Reading an antibody interface with the glycine cleavage H protein

The target is the lipoyl-binding domain of the glycine cleavage system H protein from Thermoanaerobacter sp. The site spans strands, loops and a helical stretch, and it mixes acidic side chains with hydrophobic ones.

Target sequence: KAYIGITDYAQHSLGNIVYIELPEVGAELSAGDVLGVVESVKAASDVYTPVDGKVLEVNNAIVDDPSLVNNDPYGSWMALVE

Starting antibody Fv: VH: QVQLQESGPGLVKPSETLSLTCTVSGFSITRYFLHWVRQAPGKGLEWLGVIVANGHTSYNTPFTSRLTISVDTSKNQFSLKLSSVTAADTAVYYCANNSQFAILHWGQGTLVTVSS VL: EIVLTQSPDFQSVTPKEKVTITCRASQSIGSRLHWYQQKPDQSPKLLIKHASKLESGIPSRFSGSGSGTDFTLTINSLEAEDAATYYCQQRRQLRRTFGQGTKLEIK

Modelled complex:
């Protein structure tokens, strides 16, 4: 099992995040697939899964309040993958 | 299974407000991007706008002054209101949602005619 | 606004031929482009997402390629049922746009 999120460096490059799209629970992913979309006031960026696996959980808290990613990038996971 | 169904009046008079509702089954609308797209007879697809999970909306530029997209989570519905319509707003209107980062599930569409 | 320009607007095609449709974006969108098929009196149907990933249930004769500003949808061996209008659509921005469409008809 692996939690996947955005790194602190990548978060700084995005600026203020205004919305996030996460995968569906149960989705089957291959390494390199789009895991999520993060949009700042500047642009949307894709986050890619580094591993194969099934999505077990997604972090709905950051969907409800995307600023959590800017404020706590290390604690703001996106998806749990098997 | 996921289904979306548009409903509302098929005839609207010029200068009035076009109002449509999309009723959704098979998923909760609070976690999805929800789109409205229209197509004038014989023409291409025209994206109107989206509402995202946190309530943020984005509208196609020509519609920013006339378009409102809203959700009613208690009914699992989202809606479109387009004010001050003219004959140019005659079209088939589709509601749709994202799945896997693309617009995937579409309603069957509903024709709205703007005519005196 | 990101404008998507498709080419051609219309093409008359013969079954079993290879068909290529292009989509050009007015600015770079990476691979954030999807392709849709729409048959008469039907809702659009997703074919290709992320420029090149075939959607589940879509026949393998369909493929997509490109990145940046230039994108291609290919039907490797056309079937009669592929007569439809094809649209590209970008998701580089929350504000989506569609191309104007390419209509394929059987000769």
């Amino acid at each position: 099992k692996a939690y996947i999120g955005i790194t602190d460096y990548a978060q700084h490059s995005l600026g203020n995040i205004v919305y996030i799209e996460l995968p569906e629970v149960g989705a089957e992913l291959s390494a390199g697939d789009v895991l999520g979309v993060v949009e700042s006031v500047k642009a949307a960026s894709d986050v890619y899964t580094p591993v194969d696996g099934k999505v077990l959980e997604v972090n709905n808290a950051i969907v409800d309040d995307p600023s959590l990613v800017n404020n706590d990038p290390y604690g703001s996971w996106m998806a749990l993958v098997e | 299974q996921v289904q979306l169904q548009e409903s509302g009046p098929g005839l609207v008079k010029p200068s009035e407000t076009l109002s449509l509702t999309c009723t959704v089954s098979g998923f909760s609308i609070t976690r999805y991007f929800l789109h409205w797209v229209r197509q004038a007879p014989g023409k291409g697809l025209e994206w109107l706008g989206v509402i995202v999970a946190n309530g943020h909306t984005s509208y196609n530029t020509p519609f920013t002054s006339r378009l409102t997209i809203s959700v009613d989570t208690s009914k699992n519905q989202f809606s479109l209101k387009l004010s001050s319509v003219t004959a140019a707003d005659t079209a088939v209107y589709y509601c749709a949602n994202n799945s896997q980062f693309a617009i995937l599930h579409w309603g069957q569409g509903t024709l709205v005619t703007v005519s005196s | 606004e990101i404008v998507l320009t498709q080419s051609p607007d219309f093409q008359s095609v013969t079954p079993k031929e290879k068909v290529t449709i292009t989509c050009r974006a007015s600015q770079s969108i990476g691979s954030r482009l999807h392709w849709y098929q729409q048959k008469p009196d039907q809702s659009p149907k997703l074919l290709i997402k992320h420029a090149s990933k075939l959607e589940s249930g879509i026949p393998s004769r369909f493929s997509g390629s490109g990145s940046g500003t230039d994108f291609t949808l290919t039907i490797n061996s056309l079937e009669a049922e592929d007569a439809a209008t094809y649209y590209c659509q970008q998701r580089r921005q929350l504000r989506r746009t569609f191309g104007q469409g390419t209509k394929l008809e059987i000769k």

Residues are numbered sequentially along each chain, without an antibody numbering scheme. All structures and binding outcomes here are computed predictions, and none is a measurement. Each trial mutates the current lead, initially the starting design, and is compared with it.

In trial 1, heavy-chain Phe101Gly/light-chain Leu94Ala shows a large predicted loss in affinity. In the lead, Phe101 of CDR-H3 lies against target Glu21, Leu22, Pro23 and the stretch from Val34 to Val37. Leu94 of CDR-L3 rests on target Tyr19 and makes a backbone hydrogen bond to target Glu39. The variant cannot be placed reliably. Both mutations remove hydrophobic surface, and their effects cannot be separated.

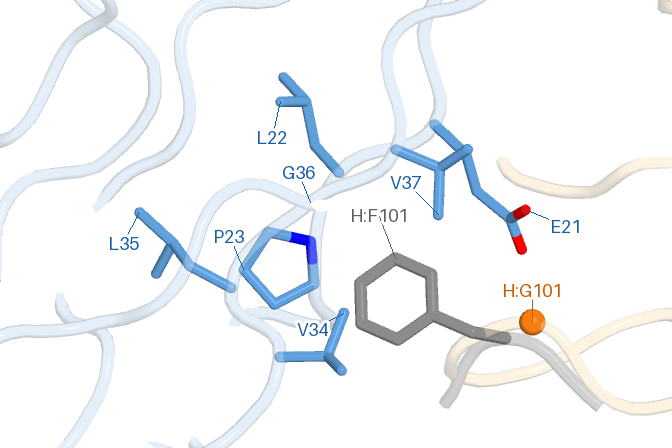
Heavy-chain Phe101Gly is laid onto the lead's pose near target Glu21 to Pro23 and Val34 to Val37, with the old side chain gray, the new one orange and target residues blue. Here and below, any dashes link polar atoms that lie close in one sampled model; the discussion ignores those that don't recur across predictions.

In trial 2, per the model, heavy-chain Ser99His probably lowers affinity. This CDR-H3 serine hydrogen-bonds to target Glu24. The histidine's position is uncertain, but its larger ring may be unable to reproduce a bond made by a short hydroxyl side chain.

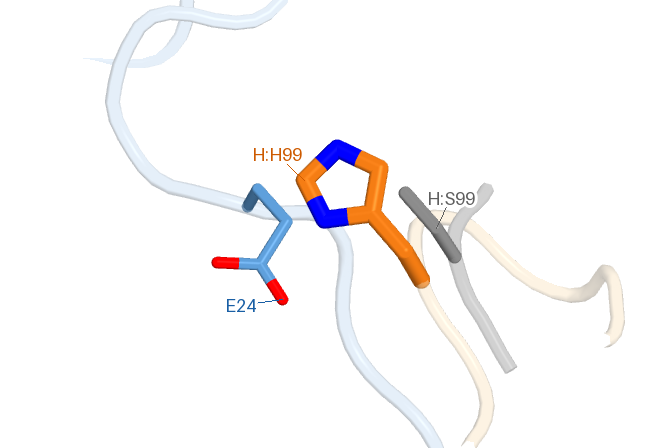
Heavy-chain Ser99His is shown beside target Glu24.

In trial 3, light-chain Arg91Tyr is expected to lower affinity sharply. Arg91, in CDR-L3, forms a salt bridge with target Asp46. No dependable structure emerges for the variant, but tyrosine is neutral, so loss of the charge pair is a plausible cause.

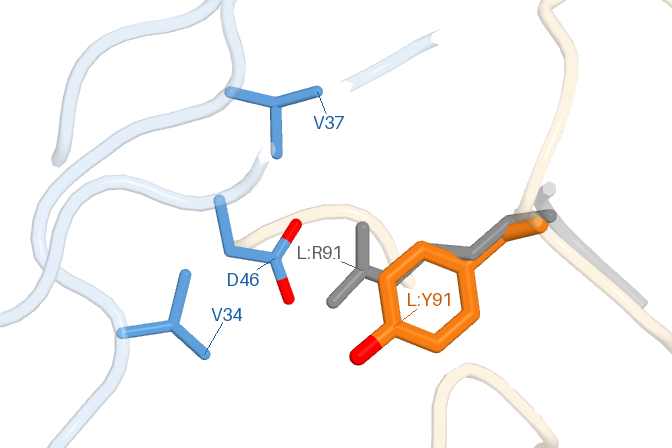
Light-chain Arg91Tyr is overlaid on the lead's pose, with target Val34, Val37 and Asp46.

In trial 4, light-chain Arg91Met is likely a major setback. Methionine is long and flexible like arginine but offers target Asp46 no charge, and its placement is unresolved. A slender neutral residue thus fares poorly too, which suggests that tyrosine's bulk is not the whole problem.

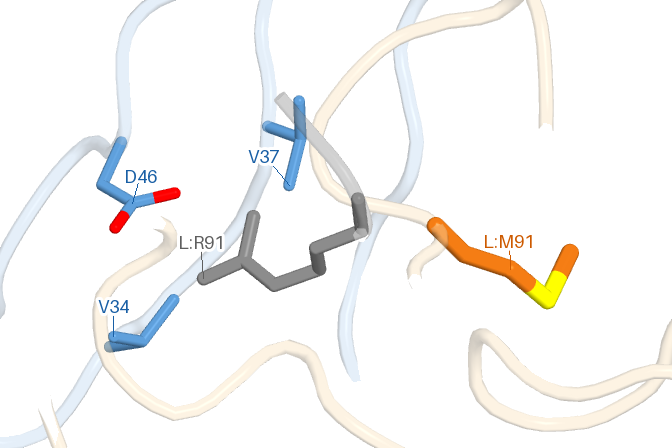
Light-chain Arg91Met appears with target Val34, Val37 and Asp46.

In trial 5, heavy-chain Phe101Glu/light-chain Gln93Tyr gives a large computed loss in affinity. Gln93, in CDR-L3, only grazes target Glu39, whereas Phe101 covers a mostly hydrophobic patch. A glutamate there would bring negative charge against nonpolar groups and close to target Glu21. That is a reasonable suspect, but the variant has no trustworthy pose and the tyrosine may contribute.

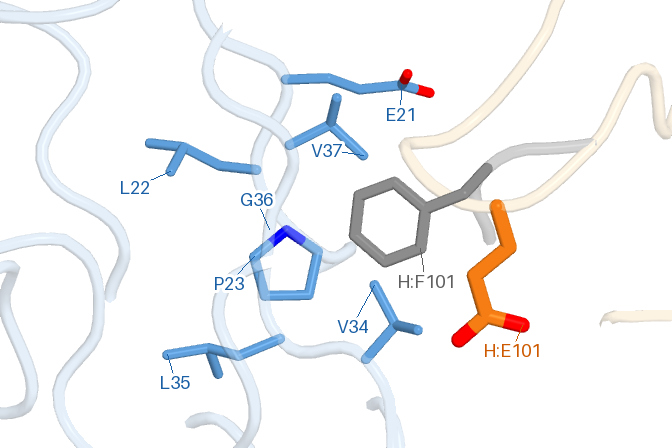
Heavy-chain Phe101Glu is superimposed on the lead's pose among target Glu21 to Pro23 and Val34 to Val37.

In trial 6, the model indicates that heavy-chain Phe101Arg probably lowers affinity greatly. The ring that covers target Pro23, Val34 and their neighbors is gone, and where arginine settles is unclear. Although target Glu21 is nearby, the patch appears to suit a nonpolar ring much better than a positive charge.

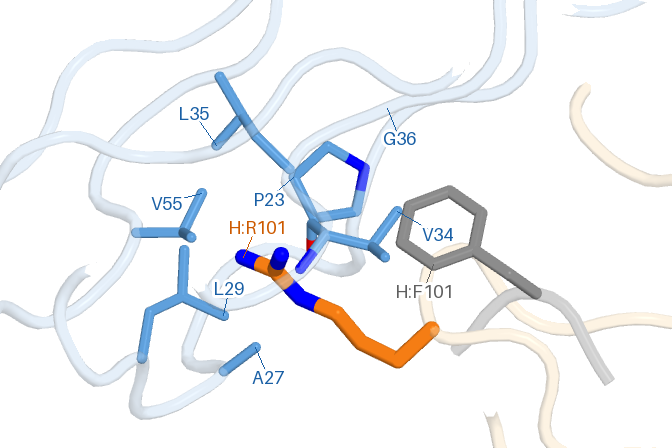
Heavy-chain Phe101Arg is laid onto the lead's pose, with target residues including Pro23, Val34, Leu35 and Gly36.

In trial 7, light-chain Arg91Lys/Leu94Val is expected to weaken binding severely. Lysine keeps the charge that pairs with target Asp46, but is shorter than arginine and lacks its forked hydrogen-bonding tip. Valine shortens the side chain that meets target Tyr19. Either could matter, and the modelled complex is too uncertain to say which.

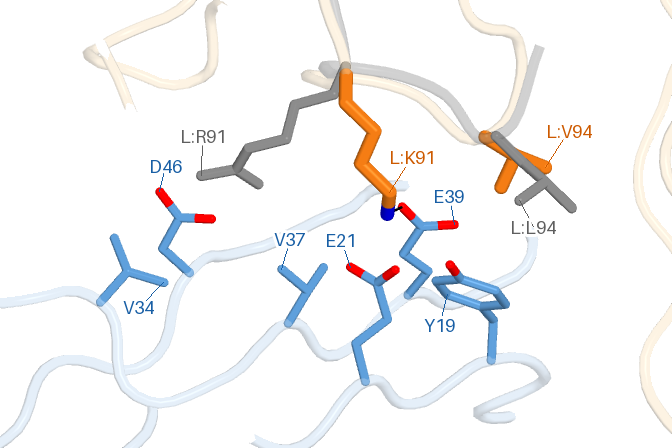
Light-chain Arg91Lys/Leu94Val is shown with target Tyr19, Glu21, Val34, Val37, Glu39 and Asp46.

In trial 8, heavy-chain Ala53Leu is likely a setback. Ala53, in CDR-H2, just brushes target Val63, so a larger hydrophobic residue might seem to suit the gap. Leucine may be too large or awkwardly shaped for it, though no reliable structure confirms this.

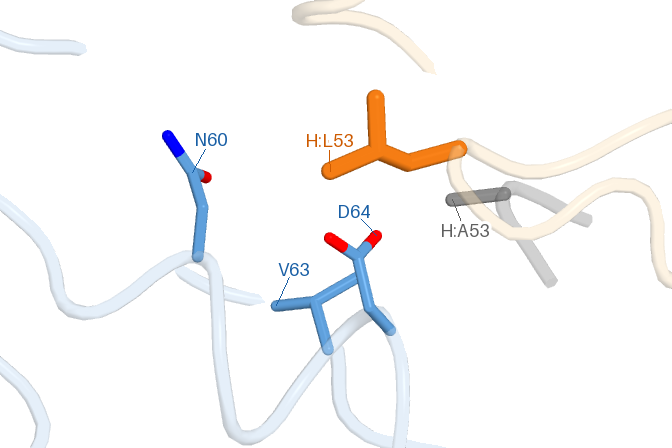
Heavy-chain Ala53Leu is drawn near target Asn60, Val63 and Asp64.

In trial 9, heavy-chain Ser99Pro/light-chain Arg92Asn shows a predicted loss in affinity. Proline removes the hydroxyl that bonds to target Glu24 and restricts the CDR-H3 backbone. Asparagine shortens a CDR-L3 side chain that leans on target Ala43. The new contacts are undetermined, and neither mutation can be blamed alone.

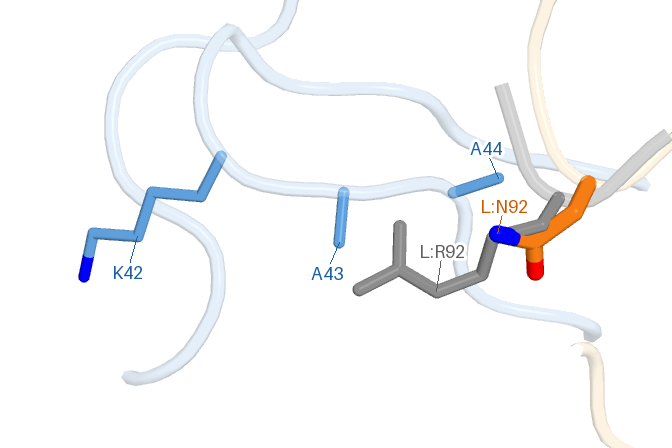
Light-chain Arg92Asn appears beside target Lys42, Ala43 and Ala44.

In trial 10, per the model, light-chain Arg32Trp probably lowers affinity by a wide margin. Arg32, in CDR-L1, lies against target Asp46 and gives it a second salt bridge. The variant's pose is doubtful, but a bulky neutral ring could both forfeit that pairing and crowd the site.

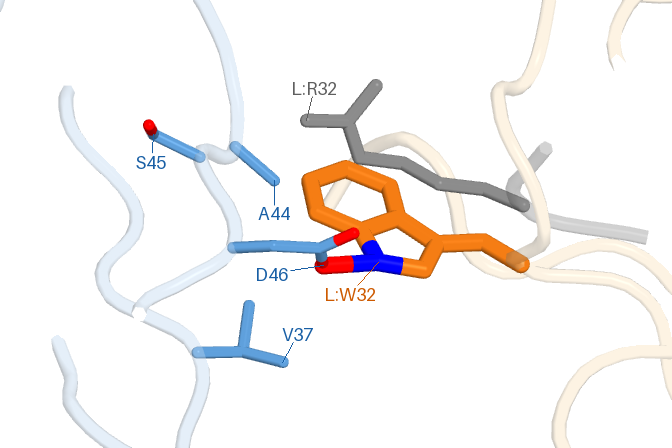
Light-chain Arg32Trp is shown with target Val37, Ala44, Ser45 and Asp46.

In trial 11, heavy-chain Phe101Ile is expected to reduce affinity steeply. Isoleucine is nonpolar, yet it finds no convincing placement on the patch around target Pro23 and Val34. Hydrophobicity alone seems insufficient: a smaller, branched side chain probably cannot cover the same surface as a flat ring.

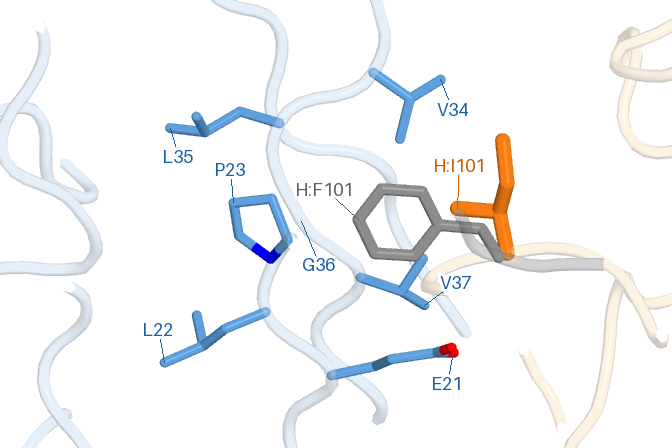
Heavy-chain Phe101Ile is overlaid on the lead's pose against target Glu21 to Pro23 and Val34 to Val37.

In trial 12, heavy-chain Ala53Pro is likely an improvement. Alanine's glancing contact with target Val63 becomes real packing. Proline adds nonpolar surface more compactly than leucine and may also steady the loop, which could explain their opposite outcomes. This variant becomes the current lead.

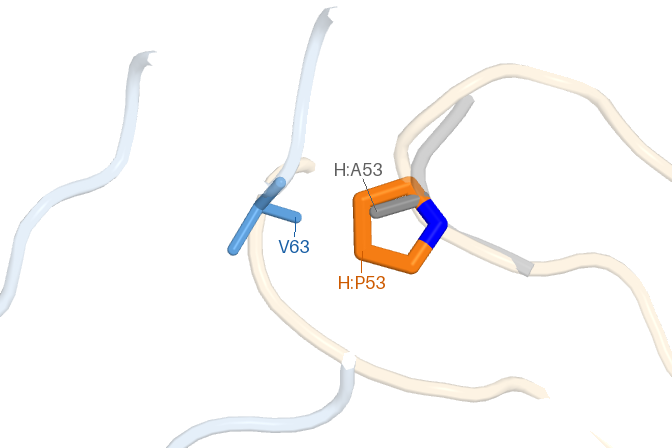
Heavy-chain Ala53Pro is drawn beside target Val63.

In trial 13, light-chain Arg92Met gives a computed gain in affinity. In the current lead, Arg92 only skims target Ala43 and Ala44. Methionine settles against Ala43, and its backbone hydrogen-bonds to the backbone of Ala44. An uncharged side chain plausibly suits these small nonpolar residues better. Elsewhere, heavy-chain Phe33 gains packing with target Glu39 and heavy-chain Gln100 with target Glu24, while heavy-chain Pro53 loses its packing against target Val63. The current lead now carries both Pro53 and Met92.

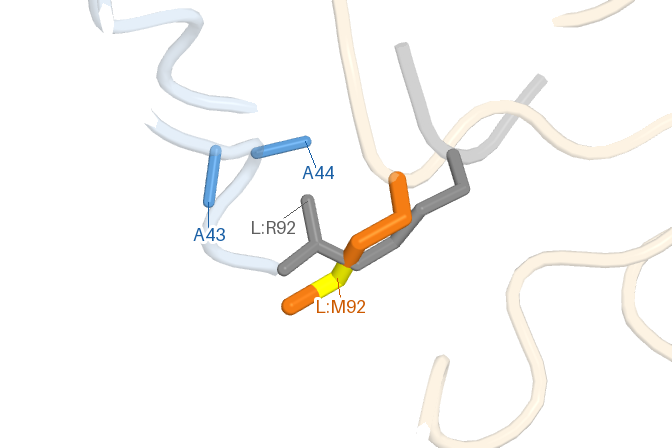
Light-chain Arg92Met is shown with target Ala43 and Ala44.

In trial 14, per the model, heavy-chain Phe33Ala/light-chain Met92Asn probably boosts affinity greatly. Phe33, in CDR-H1, lies against target Tyr19, Glu21 and Glu39. Alanine keeps only the Tyr19 packing but adds a backbone hydrogen bond to that residue. Asn92 gives up the packing with target Ala43 and retains the backbone bond to target Ala44.

The changes spread further. In the heavy chain, Arg31 now meets target Val63, Tyr32 meets target Glu21, and Gln100 trades its packing against target Glu24 for a backbone hydrogen bond to Glu21. Hydrogen bonds to the target's backbone are lost, from heavy-chain Asn54 to Val18 and from light-chain Arg32 to Ala44. Removing the ring may let the heavy-chain loops sit closer, but neither mutation is tested alone, so the credit belongs to the pair. Both enter the current lead.

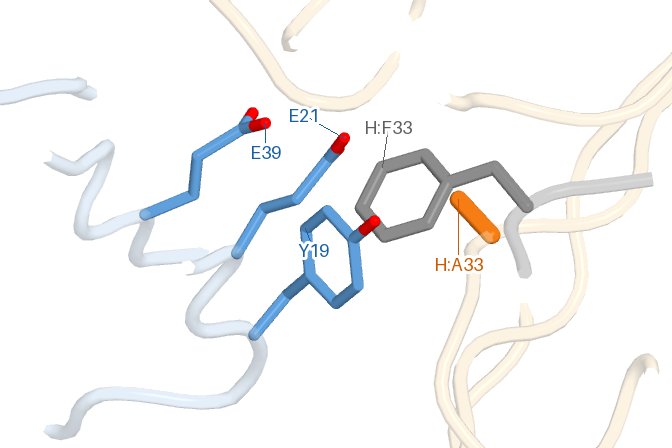
Heavy-chain Phe33Ala appears with target Tyr19, Glu21 and Glu39.

In trial 15, light-chain Gln93Asn is likely a wash. Gln93 now rests against target Lys42, while the shorter asparagine makes only faint contact with target Glu39, Val41, Lys42 and Ala43. Light-chain Leu94 also loses a backbone hydrogen bond with target Val41. The contacts do not explain why these losses cost so little. The current lead keeps Gln93.

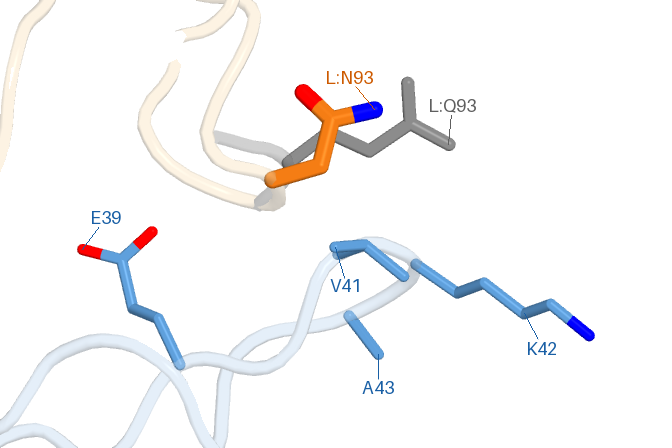
Light-chain Gln93Asn is drawn among target Glu39, Val41, Lys42 and Ala43.

The best design overall is the variant from trial 14, which is predicted to bind far better than the start. It differs from the start by heavy-chain Phe33Ala/Ala53Pro and light-chain Arg92Asn.

Final sequence: VH: QVQLQESGPGLVKPSETLSLTCTVSGFSITRYALHWVRQAPGKGLEWLGVIVPNGHTSYNTPFTSRLTISVDTSKNQFSLKLSSVTAADTAVYYCANNSQFAILHWGQGTLVTVSS VL: EIVLTQSPDFQSVTPKEKVTITCRASQSIGSRLHWYQQKPDQSPKLLIKHASKLESGIPSRFSGSGSGTDFTLTINSLEAEDAATYYCQQRNQLRRTFGQGTKLEIK

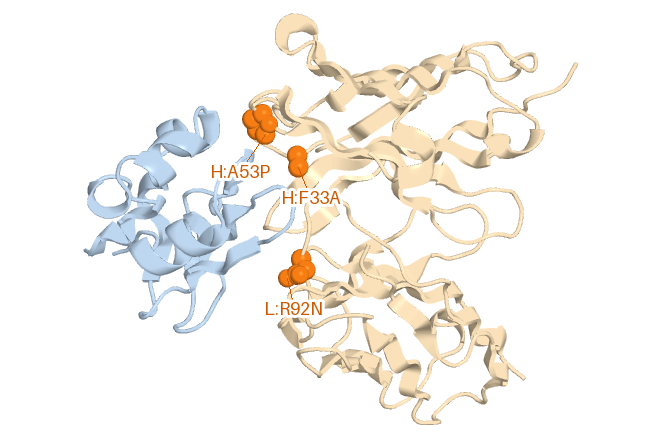
The whole final complex shows the target in pale blue and the binder in pale orange, with side chains that differ from the start as orange spheres.

Against this target, the predictions favor an aromatic anchor supported by positive charges. Heavy-chain position 101 is best served by phenylalanine, spread over target Glu21 to Pro23 and Val34 to Val37. Light-chain positions 91 and 32 favor arginine beside target Asp46, with Arg91 forming the salt bridge in the final model and Arg32 providing packing. Further salt bridges, untested by mutation, join heavy-chain Arg31 to target Asp64, light-chain Lys53 to target Asp33 and light-chain Arg96 to target Glu39.

Around that core, the predictions favor compact side chains and backbone hydrogen bonds. Proline suits heavy-chain position 53, where it finally rests on target Tyr19, and serine is preferred at heavy-chain 99. Alanine at heavy-chain 33 and asparagine at light-chain 92 are favored together, their backbones bonding to target Tyr19 and Ala44 respectively. The predictions argue against charged or smaller aliphatic replacements for the anchor, neutral replacements for the arginines at target Asp46, and bulkier residues such as leucine at heavy-chain 53 or histidine at heavy-chain 99.